Designing a minibinder against a YjgF family protein

The binder covers a surface made of a short helix and neighbouring loops, where histidine, tyrosine, proline and methionine side chains lie among polar groups. The target is a YjgF family protein from Cytophagales, annotated as a translation initiation inhibitor.

Target sequence: MKRLLLAAALLGGAQLASAQTAAPAKSLNRQTFNLHAAGENQYGYAQAVLVGNTLYISGTVHPGKTMAEQVAGIYRTLEKTLAHHGLGFQHVVKENVYTVDLNAFPQENELRKKYYNGVYPTATWVEVKRLLMPSALVEIELIAMKPTP

Starting binder: MTFEELKKILEEGLSNKKFTPIPKEEAEEFVKTADEDLEDVKAYFEMQLEFFKMALEEEKNENDKKVYKQYIDLLEFLLSKVEEKIEEQKKKQ

A model of the two together, with the target as the first chain:
């Protein structure tokens, strides 16, 4: 009697989970990674989302008084985000750079190139009037891909 | 207090507007005894400071603004102490 009730509860829970899973038939099977979960949830984004073999990395900023400090911190942060998914900069296929100072950002290109180590992504570098975080001089977003088995 | 406990306090302050007071002496002791890489600690606090400043600018509730301002003051104090310790370590090199 108690074992039958437990089985019914488990089946009921499984059917509810299956119905909820069926309800996201229009949603993607995704894995979310948060670097700063409270802030990311408050502003409605994630540091990264994995869908299939493609890793989408949000525009990433890093504090610093200078372009050099911010760029160095951004690439360290992107490295950690890639590494969390078993990836490196050689897996990056797209890079977008948004900066308030397009004269300053290219001066950091040698550091950037060291991270890519000769395997370069497609890239866009543009100047913008402002970034969401008021102290940010630059914001960098990536798309990376896991190797196929 | 551990870094993970401090992170949780800050996250609850941002997400839930929960004020948990941290005396300056306890904040100083955290920085003095932190085991973590100080550059990582500094970057974490700097990012939280940015989130709290943005939240304060957007917030309309005066009581919630007060919570954000209190955490901004705490984070600025923590950053000043972390920067002092980083400078002390550079002088010993």

All structures and binding effects here are model predictions, and experiments might show otherwise. The binder's third helix lies across the target's His36, Tyr43, Pro63 and Met133, while its first helix meets the target's Ala38. Each round mutates the reference, meaning the best binder so far, and is compared with it.

1. What happens with D40N and F51Y? Binder Asp40 forms a salt bridge with target Lys80, and binder Phe51 nestles among the target's His36, Gly39, Tyr43 and Met133. Result: The predicted effect is negative, and the reference stays. No reliable bound arrangement emerges. Removing the charge or adding a hydroxyl to an enclosed ring could each be responsible.

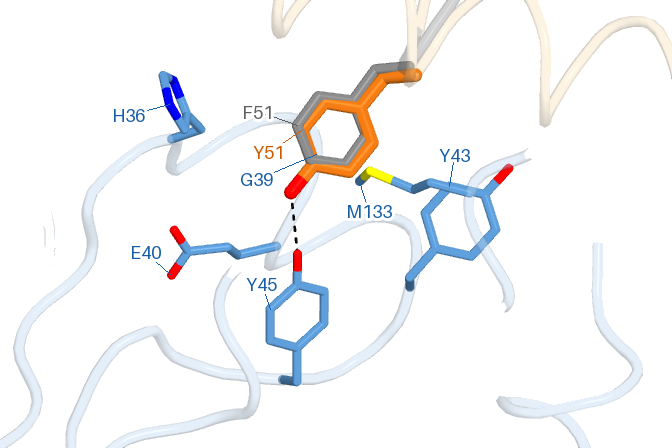
F51Y is shown with target His36, Gly39, Tyr43 and Met133, with the old side chain gray, the new one orange and target residues blue. These views use one predicted model apiece and draw its polar contacts as dashes; the description keeps to bonds found in a majority of the models.

2. How do S15E and M47I fare? Binder Ser15 grazes target Ala38, while binder Met47 rests against the target's His36, Val61, Pro63 and Met133. Result: This design is predicted to bind better and becomes the reference. Glu15 lies against target Ala38 and Asn41, hydrogen bonding to the latter, and Ile47 keeps the methionine's partners except Val61. Longer reach at 15 or a less flexible hydrophobic group at 47 may help.

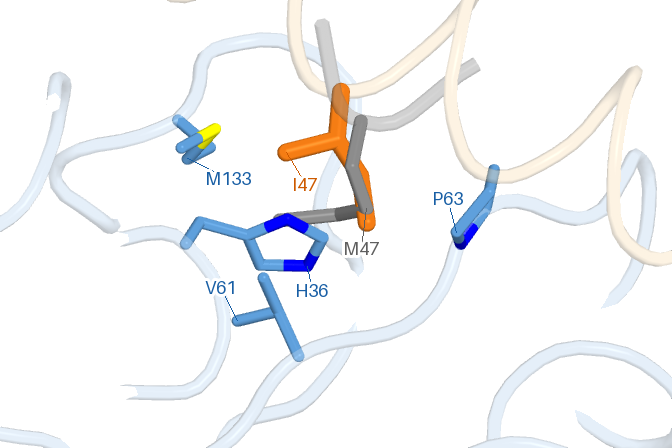
M47I is shown beside target His36, Val61, Pro63 and Met133.

3. What follows from E50S and Y68S? Binder Glu50 leans on target Met133 and hydrogen bonds to target Ser135; binder Tyr68 only brushes target Gln42. Result: The pair is predicted to bind worse and is dropped. Ser50 retains Met133 but seems too short to reach Ser135, and Ser68 has no lasting contact. Hydrogen bonds to target Asn41 and His36 also disappear, though the backbone of binder Ala55 gains one to target Tyr43.

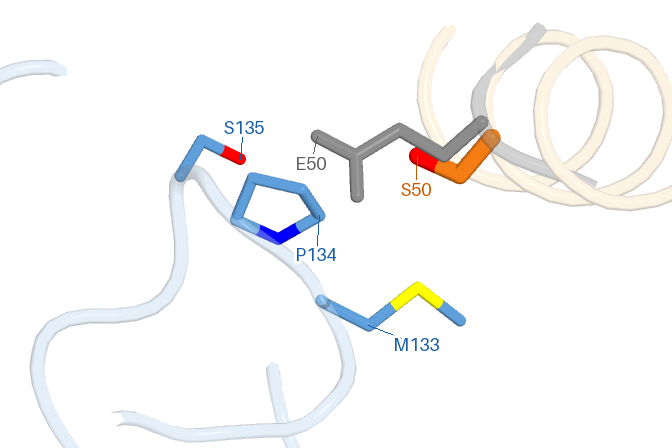
E50S is shown near target Met133, Pro134 and Ser135.

4. What about two methionines, E15M and E46M? Binder Glu15 contacts target Ala38 and hydrogen bonds to target Asn41, while binder Glu46 sits against target Pro63. Result: The predicted effect is negative, so both glutamates stay. The methionines still touch Ala38 and Pro63, but Asn41 is lost. Greasier side chains apparently add little at these positions.

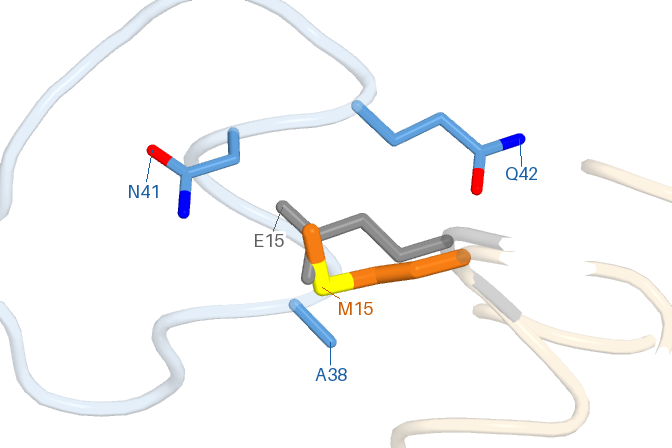
E15M is shown with target Ala38, Asn41 and Gln42.

5. How does the binder respond to L14K and E50T? Its Leu14 rests on target Ala38, and its Glu50 engages target Met133 and Ser135. Result: It is predicted to bind far worse, and neither mutation is kept. The binder cannot be placed with confidence. Lysine brings charge to a nonpolar contact, and threonine is shorter than glutamate and less suited to a helix, so either might be costly.

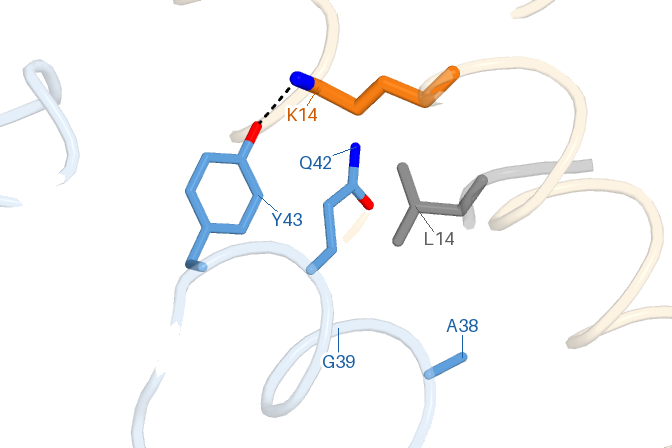
L14K is shown near target Ala38, Gly39, Gln42 and Tyr43.

6. What do E11D and L74Q do? Binder Glu11 touches target Ala38, whereas Leu74, in the binder's fourth helix, has no persistent target partner. Result: The predicted effect is positive, and both enter the reference. Asp11 still meets Ala38 and Gln74 remains off the interface. The contacts do not explain the gain, since the hydrogen bonds from binder Glu15 to target Asn41 and from binder Gln48 to target His36 vanish.

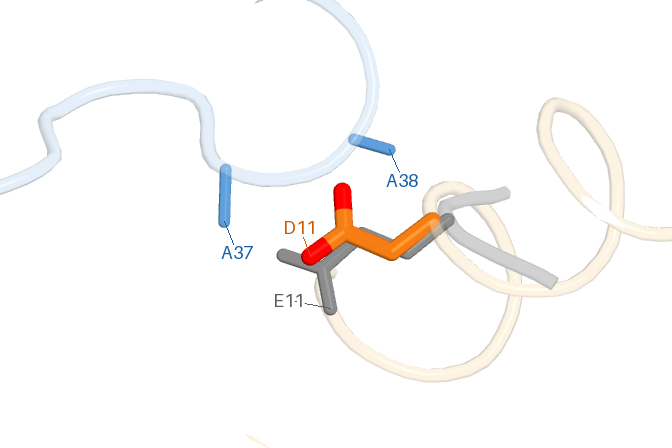
E11D is shown beside target Ala37 and Ala38.

7. What comes of M54Q and E58D? Binder Met54 lies among the target's Tyr43, Leu132, Met133 and Pro134, and binder Glu58 hydrogen bonds to that same tyrosine. Result: The variant is predicted to bind much worse and is set aside. Gln54 retains only Tyr43, which Asp58 hardly reaches. Binder Ile47 also loses target Met133 and binder Glu50 its bond to target Ser135, although binder Asp40 gains a salt bridge with target Arg76. A polar amide probably suits this hydrophobic patch poorly, and aspartate seems too short for the tyrosine hydroxyl.

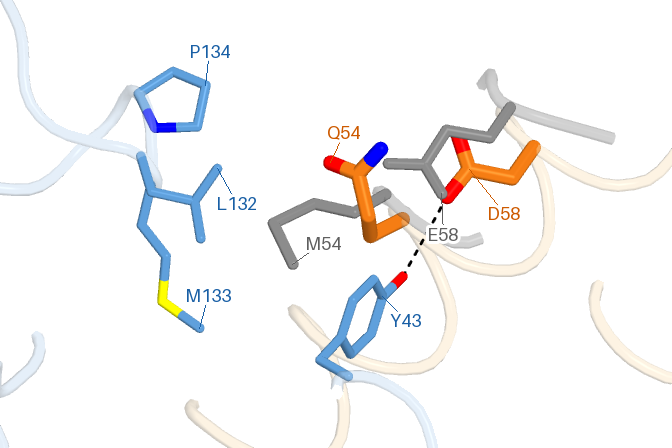
M54Q and E58D are shown with target Tyr43, Leu132, Met133 and Pro134.

8. Where do I47F and E58K lead? Binder Ile47 fits against the target's His36, Pro63 and Met133, while binder Glu58 bonds to target Tyr43. Result: The predicted effect is strongly negative, leaving the reference unchanged. Phe47 adds contact with target Val61 and His62, but Lys58, which cannot accept a hydrogen bond, only skims Tyr43. The lost bond may outweigh the wider contact, or the ring may crowd the site.

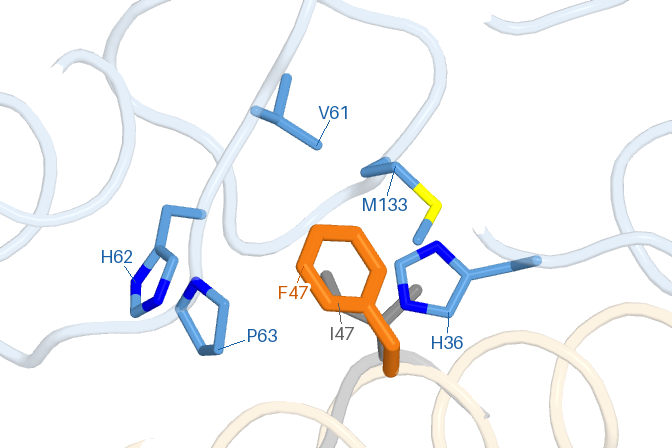
I47F is shown among target His36, Val61, His62, Pro63 and Met133.

9. What happens with two tryptophans, I47W and F51W? Binder Ile47 and Phe51, a helical turn apart, both touch target His36 and Met133. Result: This design is predicted to bind far worse and is discarded. It has no dependable docked position, plausibly because the centre of the interface lacks room for such large rings.

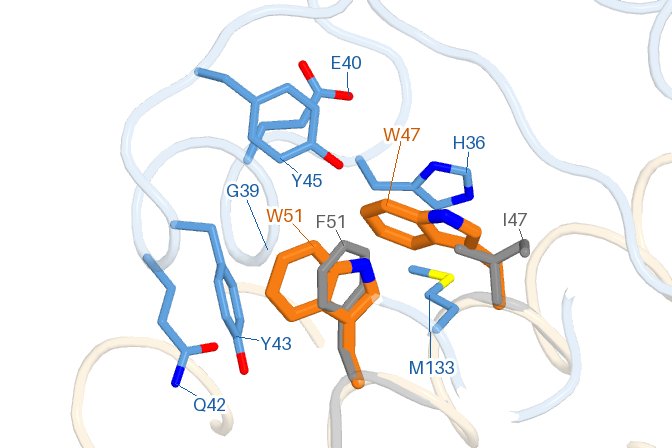
I47W and F51W are overlaid on the reference's pose, near target His36, Gly39, Tyr43 and Met133.

10. How do A43F and F51Y fare together? Binder Ala43 sits against target His62 and Pro63, and binder Phe51 against the target's His36, Gly39, Tyr43 and Met133. Result: The predicted effect is large and negative, so neither is retained. The binder shifts, with Phe43 also reaching target Leu35 and His36, while Tyr51 leaves His36 and hydrogen bonds to target Tyr45. The added bulk may push the helix out of its seat.

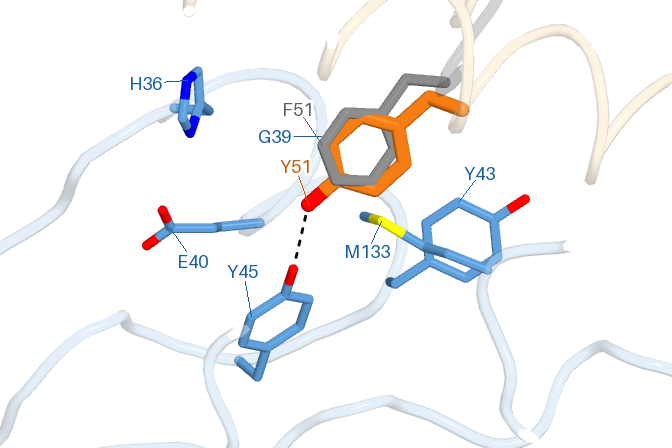
F51Y is shown with target His36, Gly39, Tyr43, Tyr45 and Met133.

11. What about Q48E and S80K? Binder Gln48 now makes only glancing contact with target His36, and binder Ser80 has no stable target contact. Result: The variant is predicted to bind better and takes over as the reference. Glu48 hydrogen bonds to His36, binder Lys80 stays off the interface, and binder Leu14 loses a contact with target Gln42. A carboxylate is a good acceptor for histidine, which may explain the gain, though S80K could contribute indirectly.

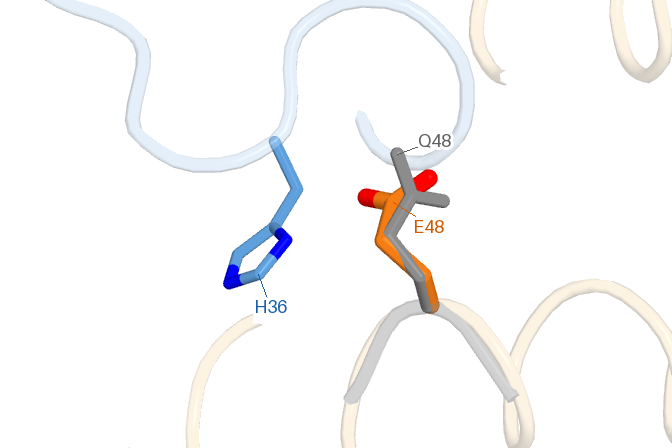
Q48E is shown beside target His36.

12. What do E15S and E48M bring? Binder Glu15 rests on target Ala38, and binder Glu48 bonds to target His36. Result: The predicted effect is negative, and the reference holds. Ser15 scarcely meets Ala38, and Met48 touches His36 without a hydrogen bond, while binder Leu14 regains target Gln42. Lost reach at 15 and lost polarity at 48 are both plausible causes.

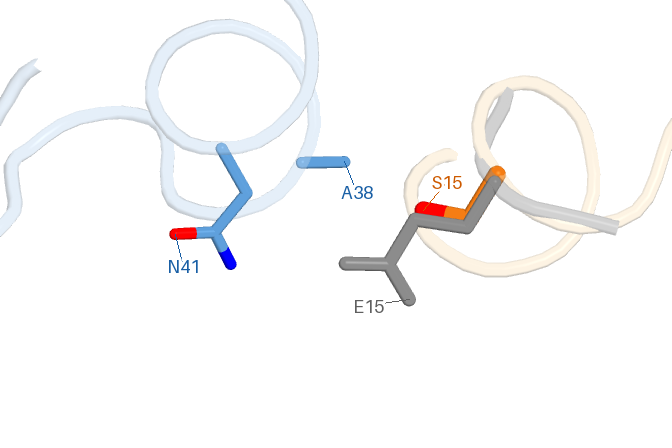
E15S is shown near target Ala38 and Asn41.

13. How does the binder take E46I and E50I? Its Glu46 lies against target Pro63 and its Glu50 against target Met133. Result: It is predicted to bind much worse, and the glutamates remain. Both isoleucines keep those partners, and Ile50 adds target Pro134. However, binder Asp11, Leu14 and Glu15 all leave target Ala38, which binder Phe52 now touches. Branched side chains may alter how the third helix sits, at the first helix's expense.

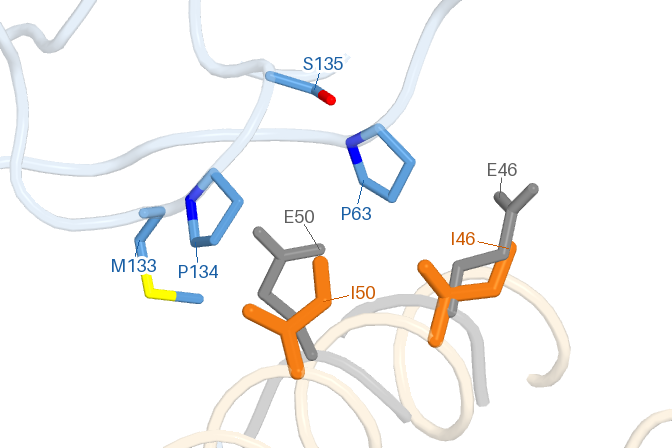
E46I and E50I are shown with target Pro63, Met133, Pro134 and Ser135.

14. What follows from E15D and A43G? Binder Glu15 contacts target Ala38, and binder Ala43 meets target His62 and Pro63. Result: The predicted effect is negative, so the pair is dropped. Gly43 only grazes Pro63, and the binder moves, taking Asp11, Leu14 and Asp15 off Ala38. New contacts, including a salt bridge from binder Asp40 to target Arg76, apparently do not compensate. Glycine removes a useful methyl group and may also loosen the helix.

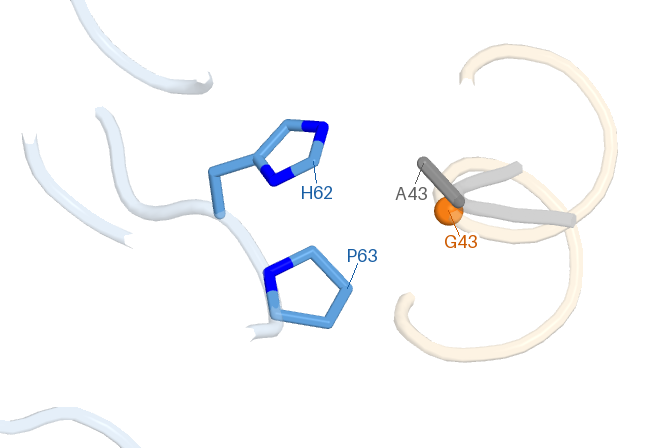
A43G is shown beside target His62 and Pro63.

15. What comes of Y44R and I47L? Binder Tyr44 lies against target His36, and binder Ile47 against the target's His36, Pro63 and Met133. Result: The design is predicted to bind far worse and is not kept. Arg44 retains His36 and hydrogen bonds to the backbone of target Leu35, but Leu47 misses Met133. Binder Glu48 loses its bond to His36, and binder Leu14 and Glu15 leave target Ala38. Side-chain shape at 47 may matter, or arginine may disturb the histidine's surroundings.

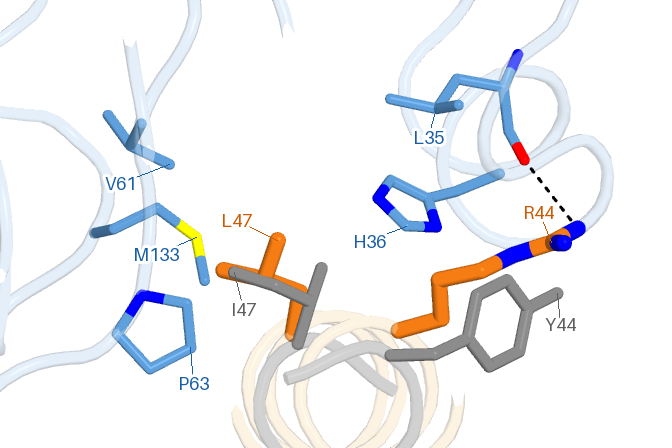
Y44R and I47L are shown with target Leu35, His36, Val61, Pro63 and Met133.

16. What happens with two lysines, E15K and E50K? Binder Glu15 touches target Ala38, and binder Glu50 touches target Met133. Result: The predicted effect is strongly negative, and the reference stands. Lys15 merely brushes target Asn41, while Lys50 keeps Met133 and bonds to the backbone of target Pro134. The first helix leaves Ala38, and binder Glu48 trades target His36 for the backbone of target Gly39. Reversing these charges seems to unsettle contacts across the interface.

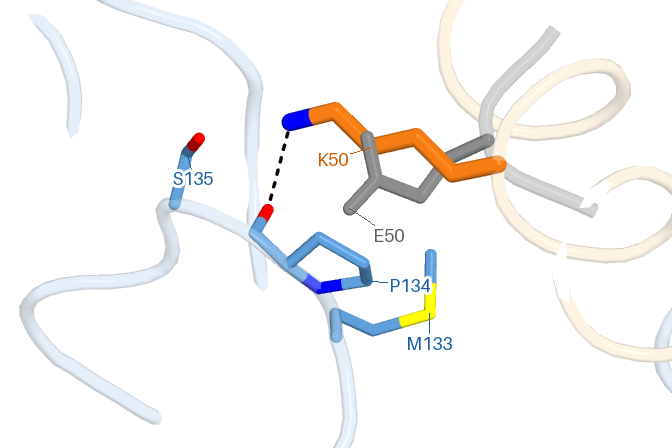
E50K is shown near target Met133, Pro134 and Ser135.

The best design is the reference from round 11, carrying E11D, S15E, M47I, Q48E, L74Q and S80K. It is predicted to bind far better than the starting binder, with a confidently modelled interface.

Final binder: MTFEELKKILDEGLENKKFTPIPKEEAEEFVKTADEDLEDVKAYFEIELEFFKMALEEEKNENDKKVYKQYIDQLEFLLKKVEEKIEEQKKKQ

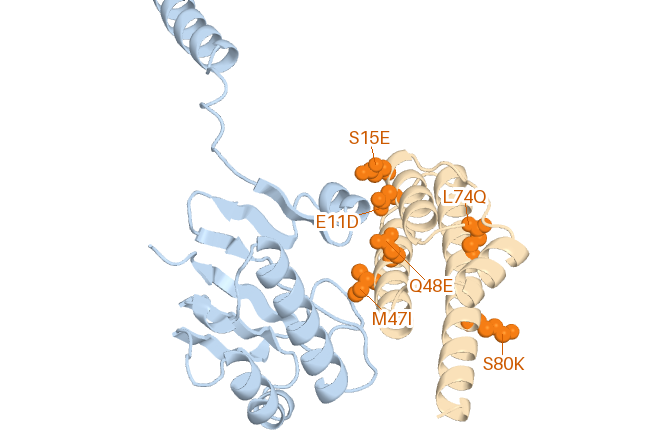
The final complex is shown with the target pale blue, the binder pale orange and side chains that differ from the start as orange spheres.

What does this target want from a binder? Mutations always came in pairs, so individual preferences are inferred. The predictions favor a closely fitted hydrophobic centre on the binder's third helix: Ile47, Phe51 and Met54 over the target's His36, Tyr43 and Met133, with small Ala43 against target His62 and Pro63, and Tyr44 beside target His36. Around it they favor acidic binder residues: Glu48 bonding to target His36, Glu58 to target Tyr43, Asp40 pairing with target Lys80, and Glu46 and Glu50 resting on target Pro63 and Met133. On the binder's first helix, Asp11, Leu14 and Glu15 should stay against target Ala38. The predictions argue against larger rings at binder positions 43, 47 and 51, a polar residue at 54, and swapping the interface glutamates for shorter, greasier or positively charged side chains, even when new contacts appear.